The target is a cyclic nucleotide-binding domain-containing protein from Pseudomonadota.

Target sequence: MDMCKGQRIFRMGDEVAAVYRVLEGDVCLTRFSPEGAEIVLHRAREGDFFAEASLFGSRYHCDAICTRSGRCLQLPAAALRHCLANDPNFAMEWIATLSRNLRRQRAAQERLGLKSLRMRIIHYLVDHGKDGRVELNQPIIRWATELGASHEALYRTLAEMEQEGILQRQGQTLILLQRQPGSPV

Starting nanobody: QVQLVETGGGLVQAGGSLRLSCAASGRTYSIIEMAWFRQAPGTEREFVALIVLDVNTEYADSVKGRFVISRDNDKNMAYLQMNSLKSEDTAIYYCGAGSNIFGIKLGDEGTIRYWGQGTQVTVSS

Co-folded model of the target and the binder:
Amino acid sequence: MDMCKGQRIFRMGDEVAAVYRVLEGDVCLTRFSPEGAEIVLHRAREGDFFAEASLFGSRYHCDAICTRSGRCLQLPAAALRHCLANDPNFAMEWIATLSRNLRRQRAAQERLGLKSLRMRIIHYLVDHGKDGRVELNQPIIRWATELGASHEALYRTLAEMEQEGILQRQGQTLILLQRQPGSPV
Amino acid sequence: QVQLVETGGGLVQAGGSLRLSCAASGRTYSIIEMAWFRQAPGTEREFVALIVLDVNTEYADSVKGRFVISRDNDKNMAYLQMNSLKSEDTAIYYCGAGSNIFGIKLGDEGTIRYWGQGTQVTVSS
């Protein structure tokens, strides 16, 4: 089916009629906050399925909005469930696709958490330091708790930031060498 | 395990219409996509039209707006309504079937697992 930028393919609460695959374009999965702000949950790009998590549910749990015009494959849910029940090879391919998607989502979530901790460390050094220098006067385990991270994650992140030239340690003093990891592209 | 039989080919005047039918038999539960391809003498087989289940259709640019693919899953039939026929539509038309929606491209000849024997369509000027 053709899809135009700005088109809602389905809305939260609609009965599940189909699962989709993006052939060309982009689709954004969103939910409204209690305050009415639209929150992006996931982006489906060329080759990605979306609404696949709803195949065995009764109602969609989010909105789907076309963000770049293109085409998508519309797979009627009842027909897809019938194929899954009657074709083991098709079912194995479906499972493999879902497994790859799950691994991809876990990897993205891990990277976001690590990036967030780096930003929290930098923010701390800017807020509590003078000219990017901070004298740590508390145990690392307490500082990790204050940053909302595990002790192990904090040690690993500091080591990585030091190796990348973002910060330097001199005894109990941390020195911020740059505010953002990596170079702009 | 799936057999495809095309019918409805023949001789037709330019500007005329034909309807091709493809009957599937055997273990048809595994058929997700059905497609039409064609081959003129001295050319490679080319994609014409595709239908996934009974909803999603794709067409080659050369036939878009003139040909309509449809499917009856209960009868295991696919149809190709060919309108405004041109002499360049003269070819052997093959029905194809497959079960692969996970590939990068839809309508790729490599995703077709079962083929019919073909039916001749001849368009006279």

All structures and effects on binding here are computed, not measured, and reflect how a structure prediction model judges the interface.

What does G110→S do in the nanobody's CDR3 loop, where the glycine has no lasting target contact? Predicted binding is about the same, so the starting design remains the incumbent, or best so far. The model cannot place this mutant reliably, leaving no contacts to interpret.

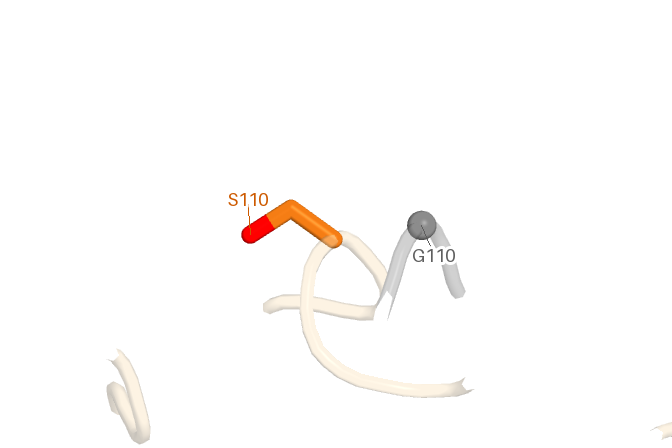
G110→S, with the old side chain gray and the new one orange; target residues, blue in close-ups, are too distant to appear here. Only one of the repeated predictions is pictured each time, with dashes for its possible hydrogen bonds; the description keeps to bonds found in a majority of the models.

How about N56→I + E58→Q in CDR2? N56 rests against target L73 and Q74 and hydrogen-bonds to the latter's backbone, while E58 forms a salt bridge with target R71. The pair is predicted to diminish binding and is dropped. The pose is uncertain, but isoleucine's side chain cannot hydrogen-bond and glutamine has no charge, so lost polar links are a plausible cause.

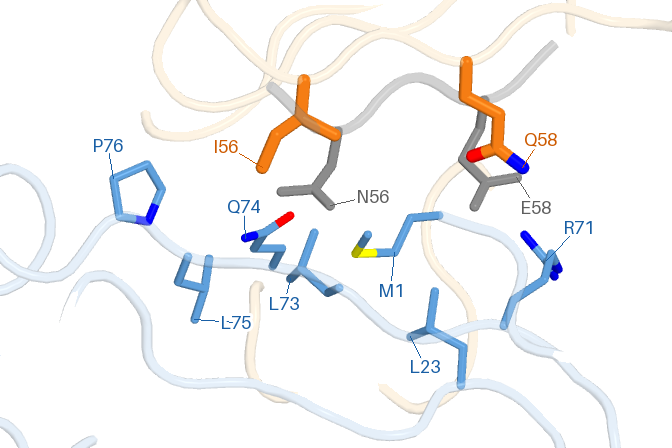
N56→I + E58→Q beside target R71, L73 and Q74.

What comes of S30→G + L53→F + I104→L? S30 touches target D87, L53 lies against target L75, P76 and A79, and I104 has no regular partner. The modelled interface improves, making this the incumbent. F53 keeps leucine's contacts and also reaches target C83, L104 meets target L73, and G30 only grazes D87. Fuller hydrophobic packing may explain the gain, though no single replacement can be credited.

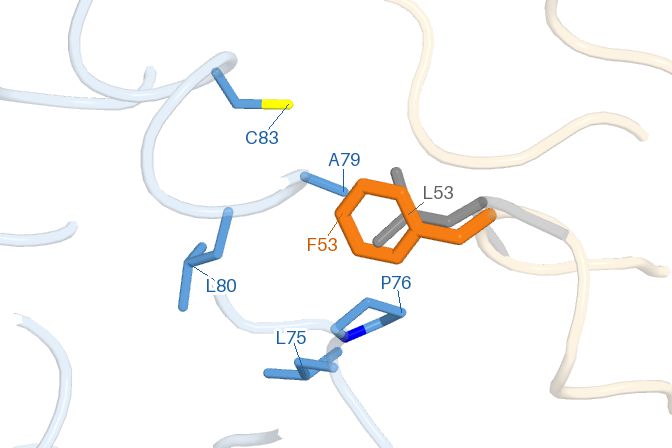
L53→F among target L75, P76, A79 and C83.

How does E58→Q + I101→W fare? E58 pairs with target R71, and I101 in CDR3 nestles against target F49, L75 and F90. By the model, this mutant is far less likely to bind, and the incumbent stays. No dependable pose emerges. Tryptophan may be too bulky for that hydrophobic patch, and the loss of charge at 58 could also contribute.

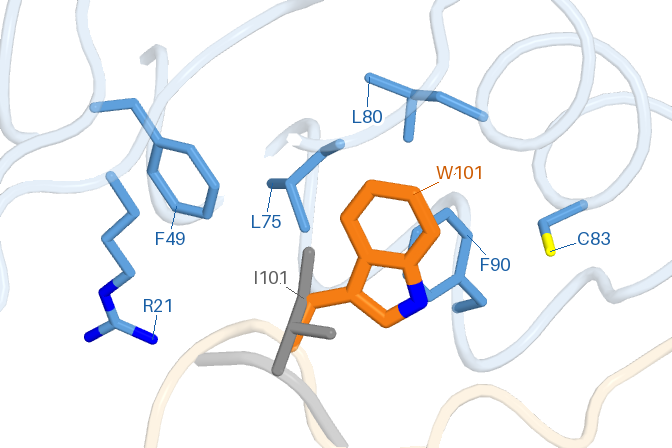
I101→W near target F49, L75 and F90.

What happens with V55→W + F102→H? V55 touches target Q74 and P76. F102 sets its ring against target F49, F90, E93, W94 and T97, and its backbone hydrogen-bonds to target R21. The mutant is inferior by the score and is set aside. W55 adds target A18, while H102 keeps the R21 bond and gains bonds to T97 and the backbone of E93, but leaves the aromatic residues. The binder's CDR1 also loses contacts with target C83, N86 and D87. The new hydrogen bonds apparently do not repay these losses.

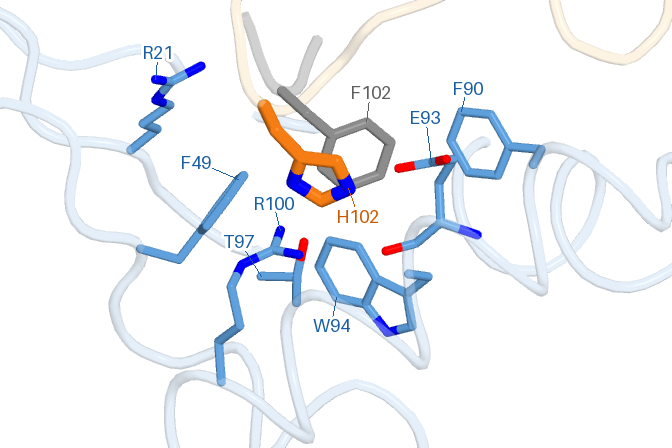
F102→H with target F49, F90, E93, W94 and T97.

And Y29→L + L104→G + L106→F? Y29 in CDR1 lies along target N86 and D87, hydrogen-bonding to the N86 backbone, while L104 and L106 touch target L73 and L23, respectively. These replacements are expected to reduce affinity and are not kept. L29 retains only the packing against N86, G104 just brushes target R21, and F106 trades L23 for L73. The missing bond and thinner hydrophobic coverage could both matter.

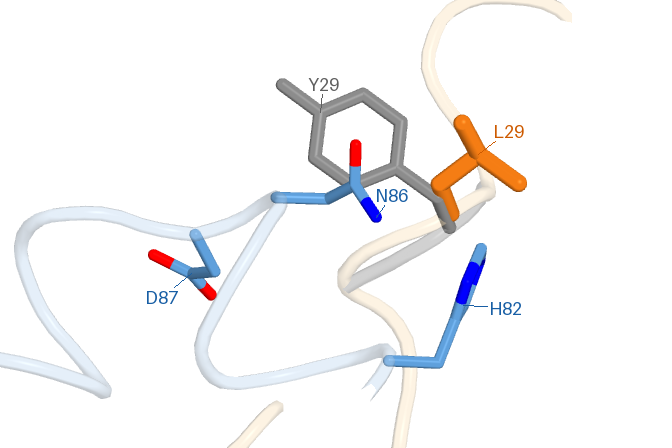
Y29→L beside target H82, N86 and D87.

Where does Y29→N + F53→L lead? Y29 again starts from its contacts with target N86 and D87, and F53 covers target L75, P76, A79 and C83. The modelled interface deteriorates, so the incumbent holds. Returning to leucine may give up the reach to C83, but the pose is unreliable and the effect of N29 cannot be separated out.

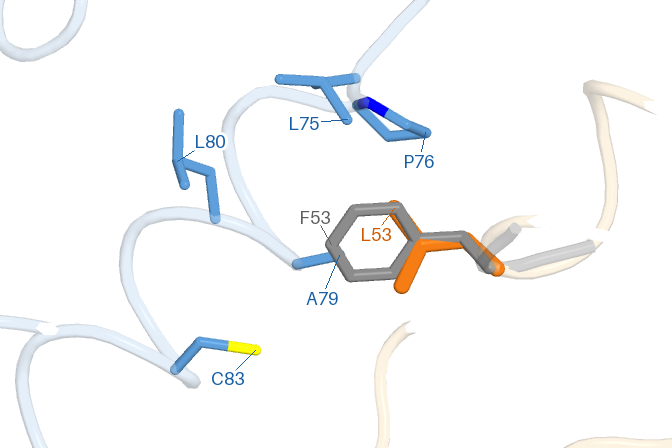
F53→L among target L75, P76, A79 and C83.

What if CDR1 takes Y29→S + I32→P? The tyrosine contacts target N86 and D87, and I32 leans on target C83 and F90. This pair is predicted to boost binding and joins the incumbent. S29 still touches N86 and hydrogen-bonds to target H82, while P32 keeps isoleucine's partners. Elsewhere, binder G103 gains a backbone bond to target R21, and binder L104 leaves target L73. Serine may suit this polar edge, and proline may steady the loop.

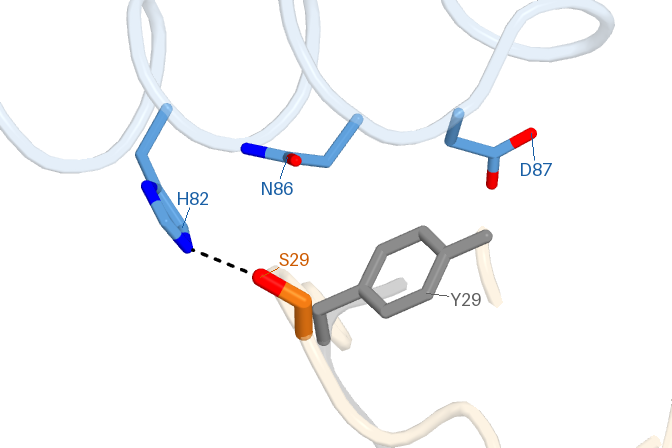
Y29→S beside target H82, N86 and D87.

What is the effect of S29→A + V55→G + R113→D? S29 bonds to target H82 and touches N86, V55 sits against target Q74 and P76, and R113 skims target N89. The mutant is far inferior by the score and is discarded. Its placement is uncertain, but it removes a hydroxyl, strips away a packing side chain and reverses a charge, any of which might hurt.

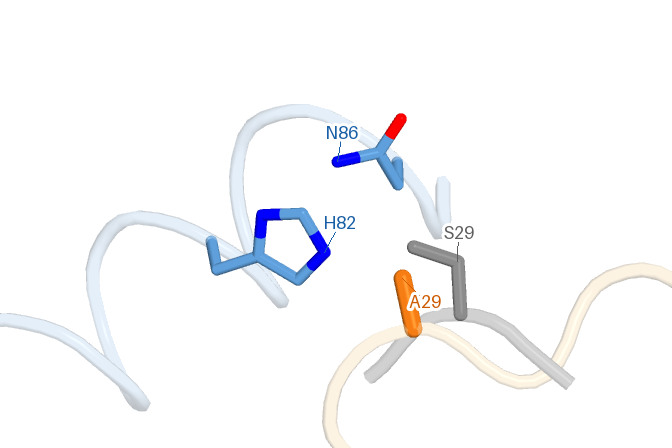
S29→A near target H82 and N86.

How does the model treat V55→F + N56→S + E58→W + F102→K? The original CDR2 residues engage target R71, L73, Q74 and P76, while F102 bonds to target R21 and contacts F49, F90, E93 and W94. Affinity is expected to fall sharply, leaving the incumbent in place. There is no trustworthy pose to inspect. Plausibly, losing the salt bridge and putting a charge in place of a well-packed ring are both costly.

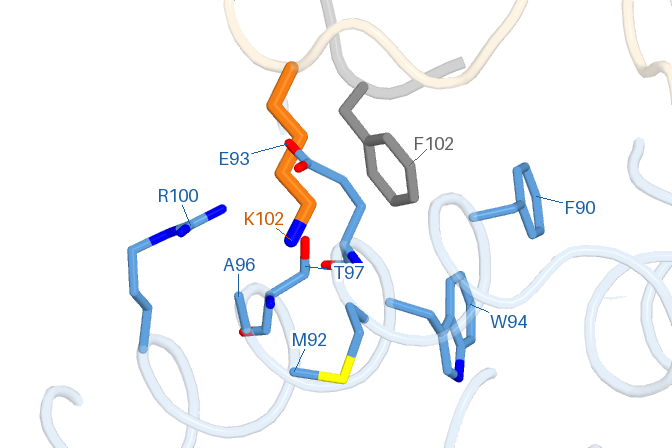
F102→K, laid onto the earlier design's pose, near target F90, E93, W94 and T97.

What about V52→I + S99→N + F102→Y + G103→S? V52 touches target L73, and S99 grazes target D87 and F90. F102 meets target F49, F90, E93 and W94, and both it and G103 bond to target R21 through their backbones. The model finds this mutant more likely to bind, and it becomes the incumbent. I52 keeps L73, N99 settles against F90, and the R21 bonds persist, though Y102 packs only against F49 and E93. Modest changes that preserve the backbone bonds may refine the fit, but their individual shares are unknown.

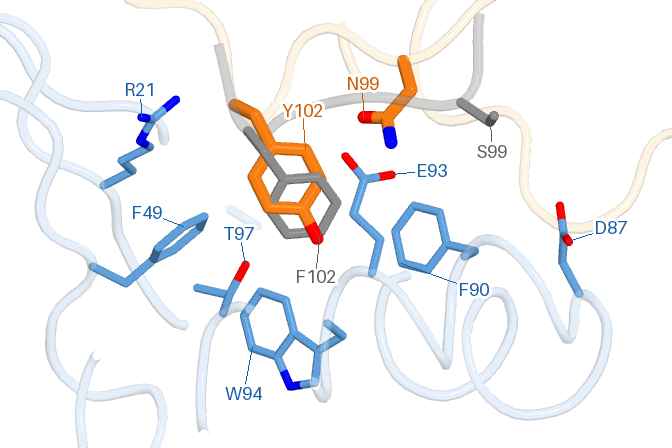
F102→Y + S99→N with target R21, F49, F90 and E93.

What does I101→Y do alone? The isoleucine contacts target L75 and F90, with a backbone bond to target R21. The modelled interface deteriorates greatly, so I101 stays. Tyrosine keeps those contacts and adds target F49 and W94, yet binder S103 loses its bond to R21. A large ring here probably pushes the loop out of position, which would also fit the earlier tryptophan mutant. More contacts need not mean a better fit.

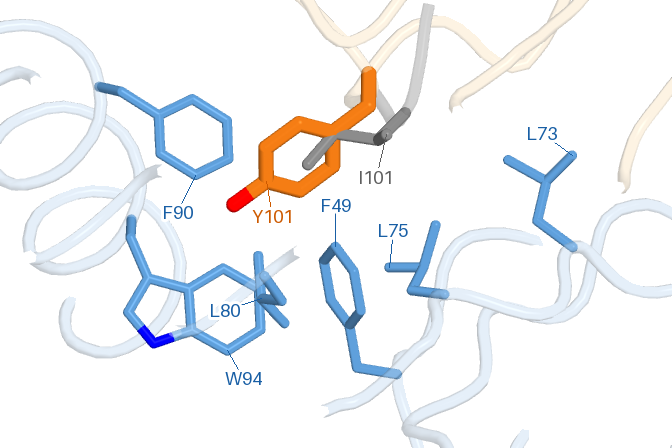
I101→Y among target F49, L75, F90 and W94.

How does V55→L + L106→E turn out? V55 rests on target Q74 and P76, and L106 covers target L23 and L73. The pair is predicted to diminish binding severely and is rejected. L55 keeps valine's partners, while E106 exchanges its packing for a salt bridge with target R71. That bridge may be poor compensation for uncovering a hydrophobic patch, although L55 could share the blame.

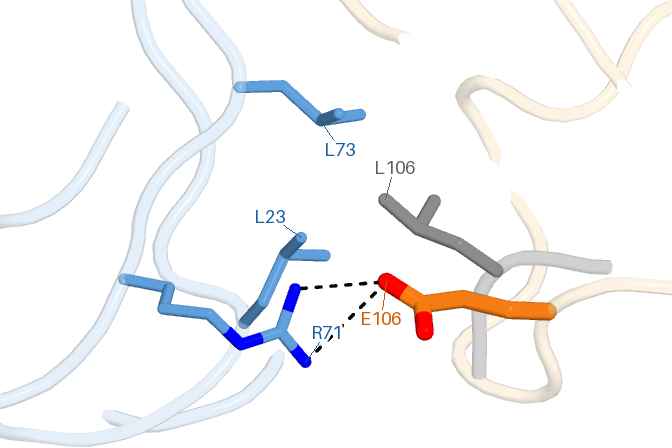
L106→E beside target L23, R71 and L73.

What follows from G30→S + I31→V + N100→G + Y102→F? The first three only brush the target, around C83, D87 and L73, whereas Y102 contacts target F49 and E93 and bonds to R21. Predicted binding is essentially level, and the incumbent is retained. S30 stays marginal, V31 and G100 have no lasting partners, and F102 swaps F49 for target F90 and W94. Either ring seems acceptable at 102, unless opposing effects cancel.

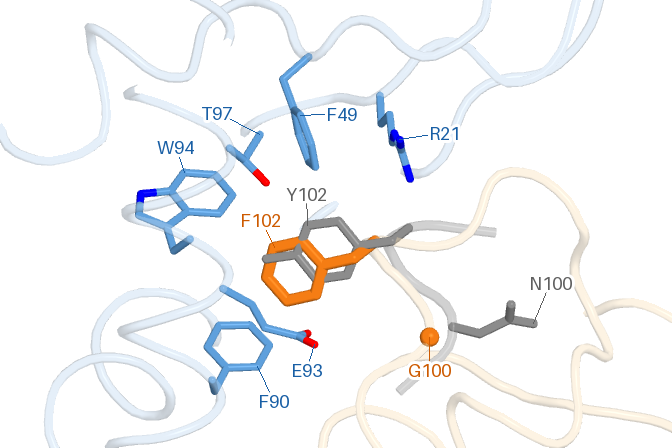
Y102→F + N100→G with target R21, F49, F90, E93 and W94.

What does E33→A do in CDR1, where the glutamate makes no sustained target contact? It is expected to enhance affinity and is kept. Alanine makes no such contact either, though binder Y102 now reaches target T97. Direct contacts do not explain the gain; removing the charge or bulk may let neighboring loops settle differently.

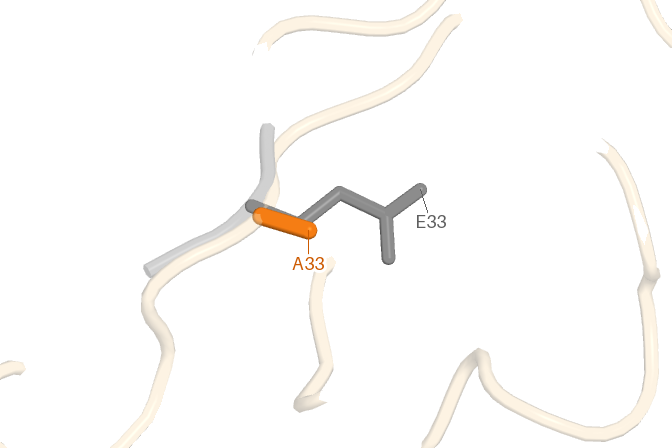
E33→A, with no target residue close enough to be drawn.

This mutant is the best overall, far superior to the start by the score and with a confidently predicted interface. It carries Y29→S + S30→G + I32→P + E33→A + V52→I + L53→F + S99→N + F102→Y + G103→S + I104→L.

Final nanobody: QVQLVETGGGLVQAGGSLRLSCAASGRTSGIPAMAWFRQAPGTEREFVALIIFDVNTEYADSVKGRFVISRDNDKNMAYLQMNSLKSEDTAIYYCGAGNNIYSLKLGDEGTIRYWGQGTQVTVSS

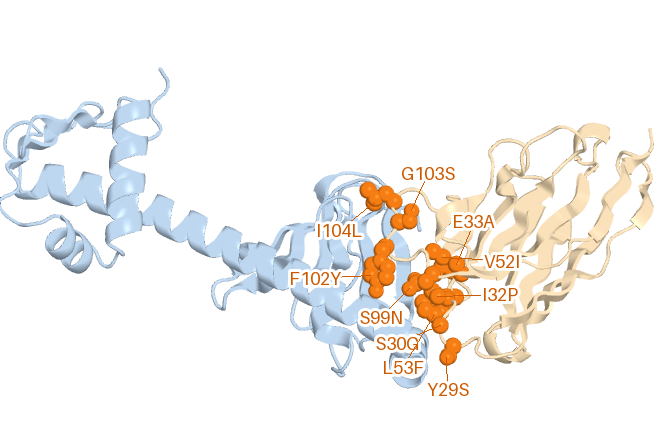
The whole final complex, with the target pale blue, the binder pale orange and side chains that differ from the start as orange spheres.

The predictions favor a binder whose backbone at 101 to 103 hydrogen-bonds to target R21, with isoleucine at 101 against target L75 and F90, and tyrosine or phenylalanine at 102 by target F49 and W94. Around this core they favor hydrophobic cover: F53 over target L75, P76, A79 and C83, V55 on target P76, P32 on target F90, I52 on target L73, and leucines at 104 and 106 by target L23. The preferred polar links join binder S29 to target H82 or N86, binder N56 to the target Q74 backbone, binder E58 to target R71, and binder N99 to target E93.

Single replacements give the clearest advice: prefer alanine to glutamate at binder position 33, and avoid tyrosine at 101. Combined mutants argue more tentatively against tryptophan at 101, histidine or lysine at 102, glutamate at 106, and giving up the polar links at 56 and 58.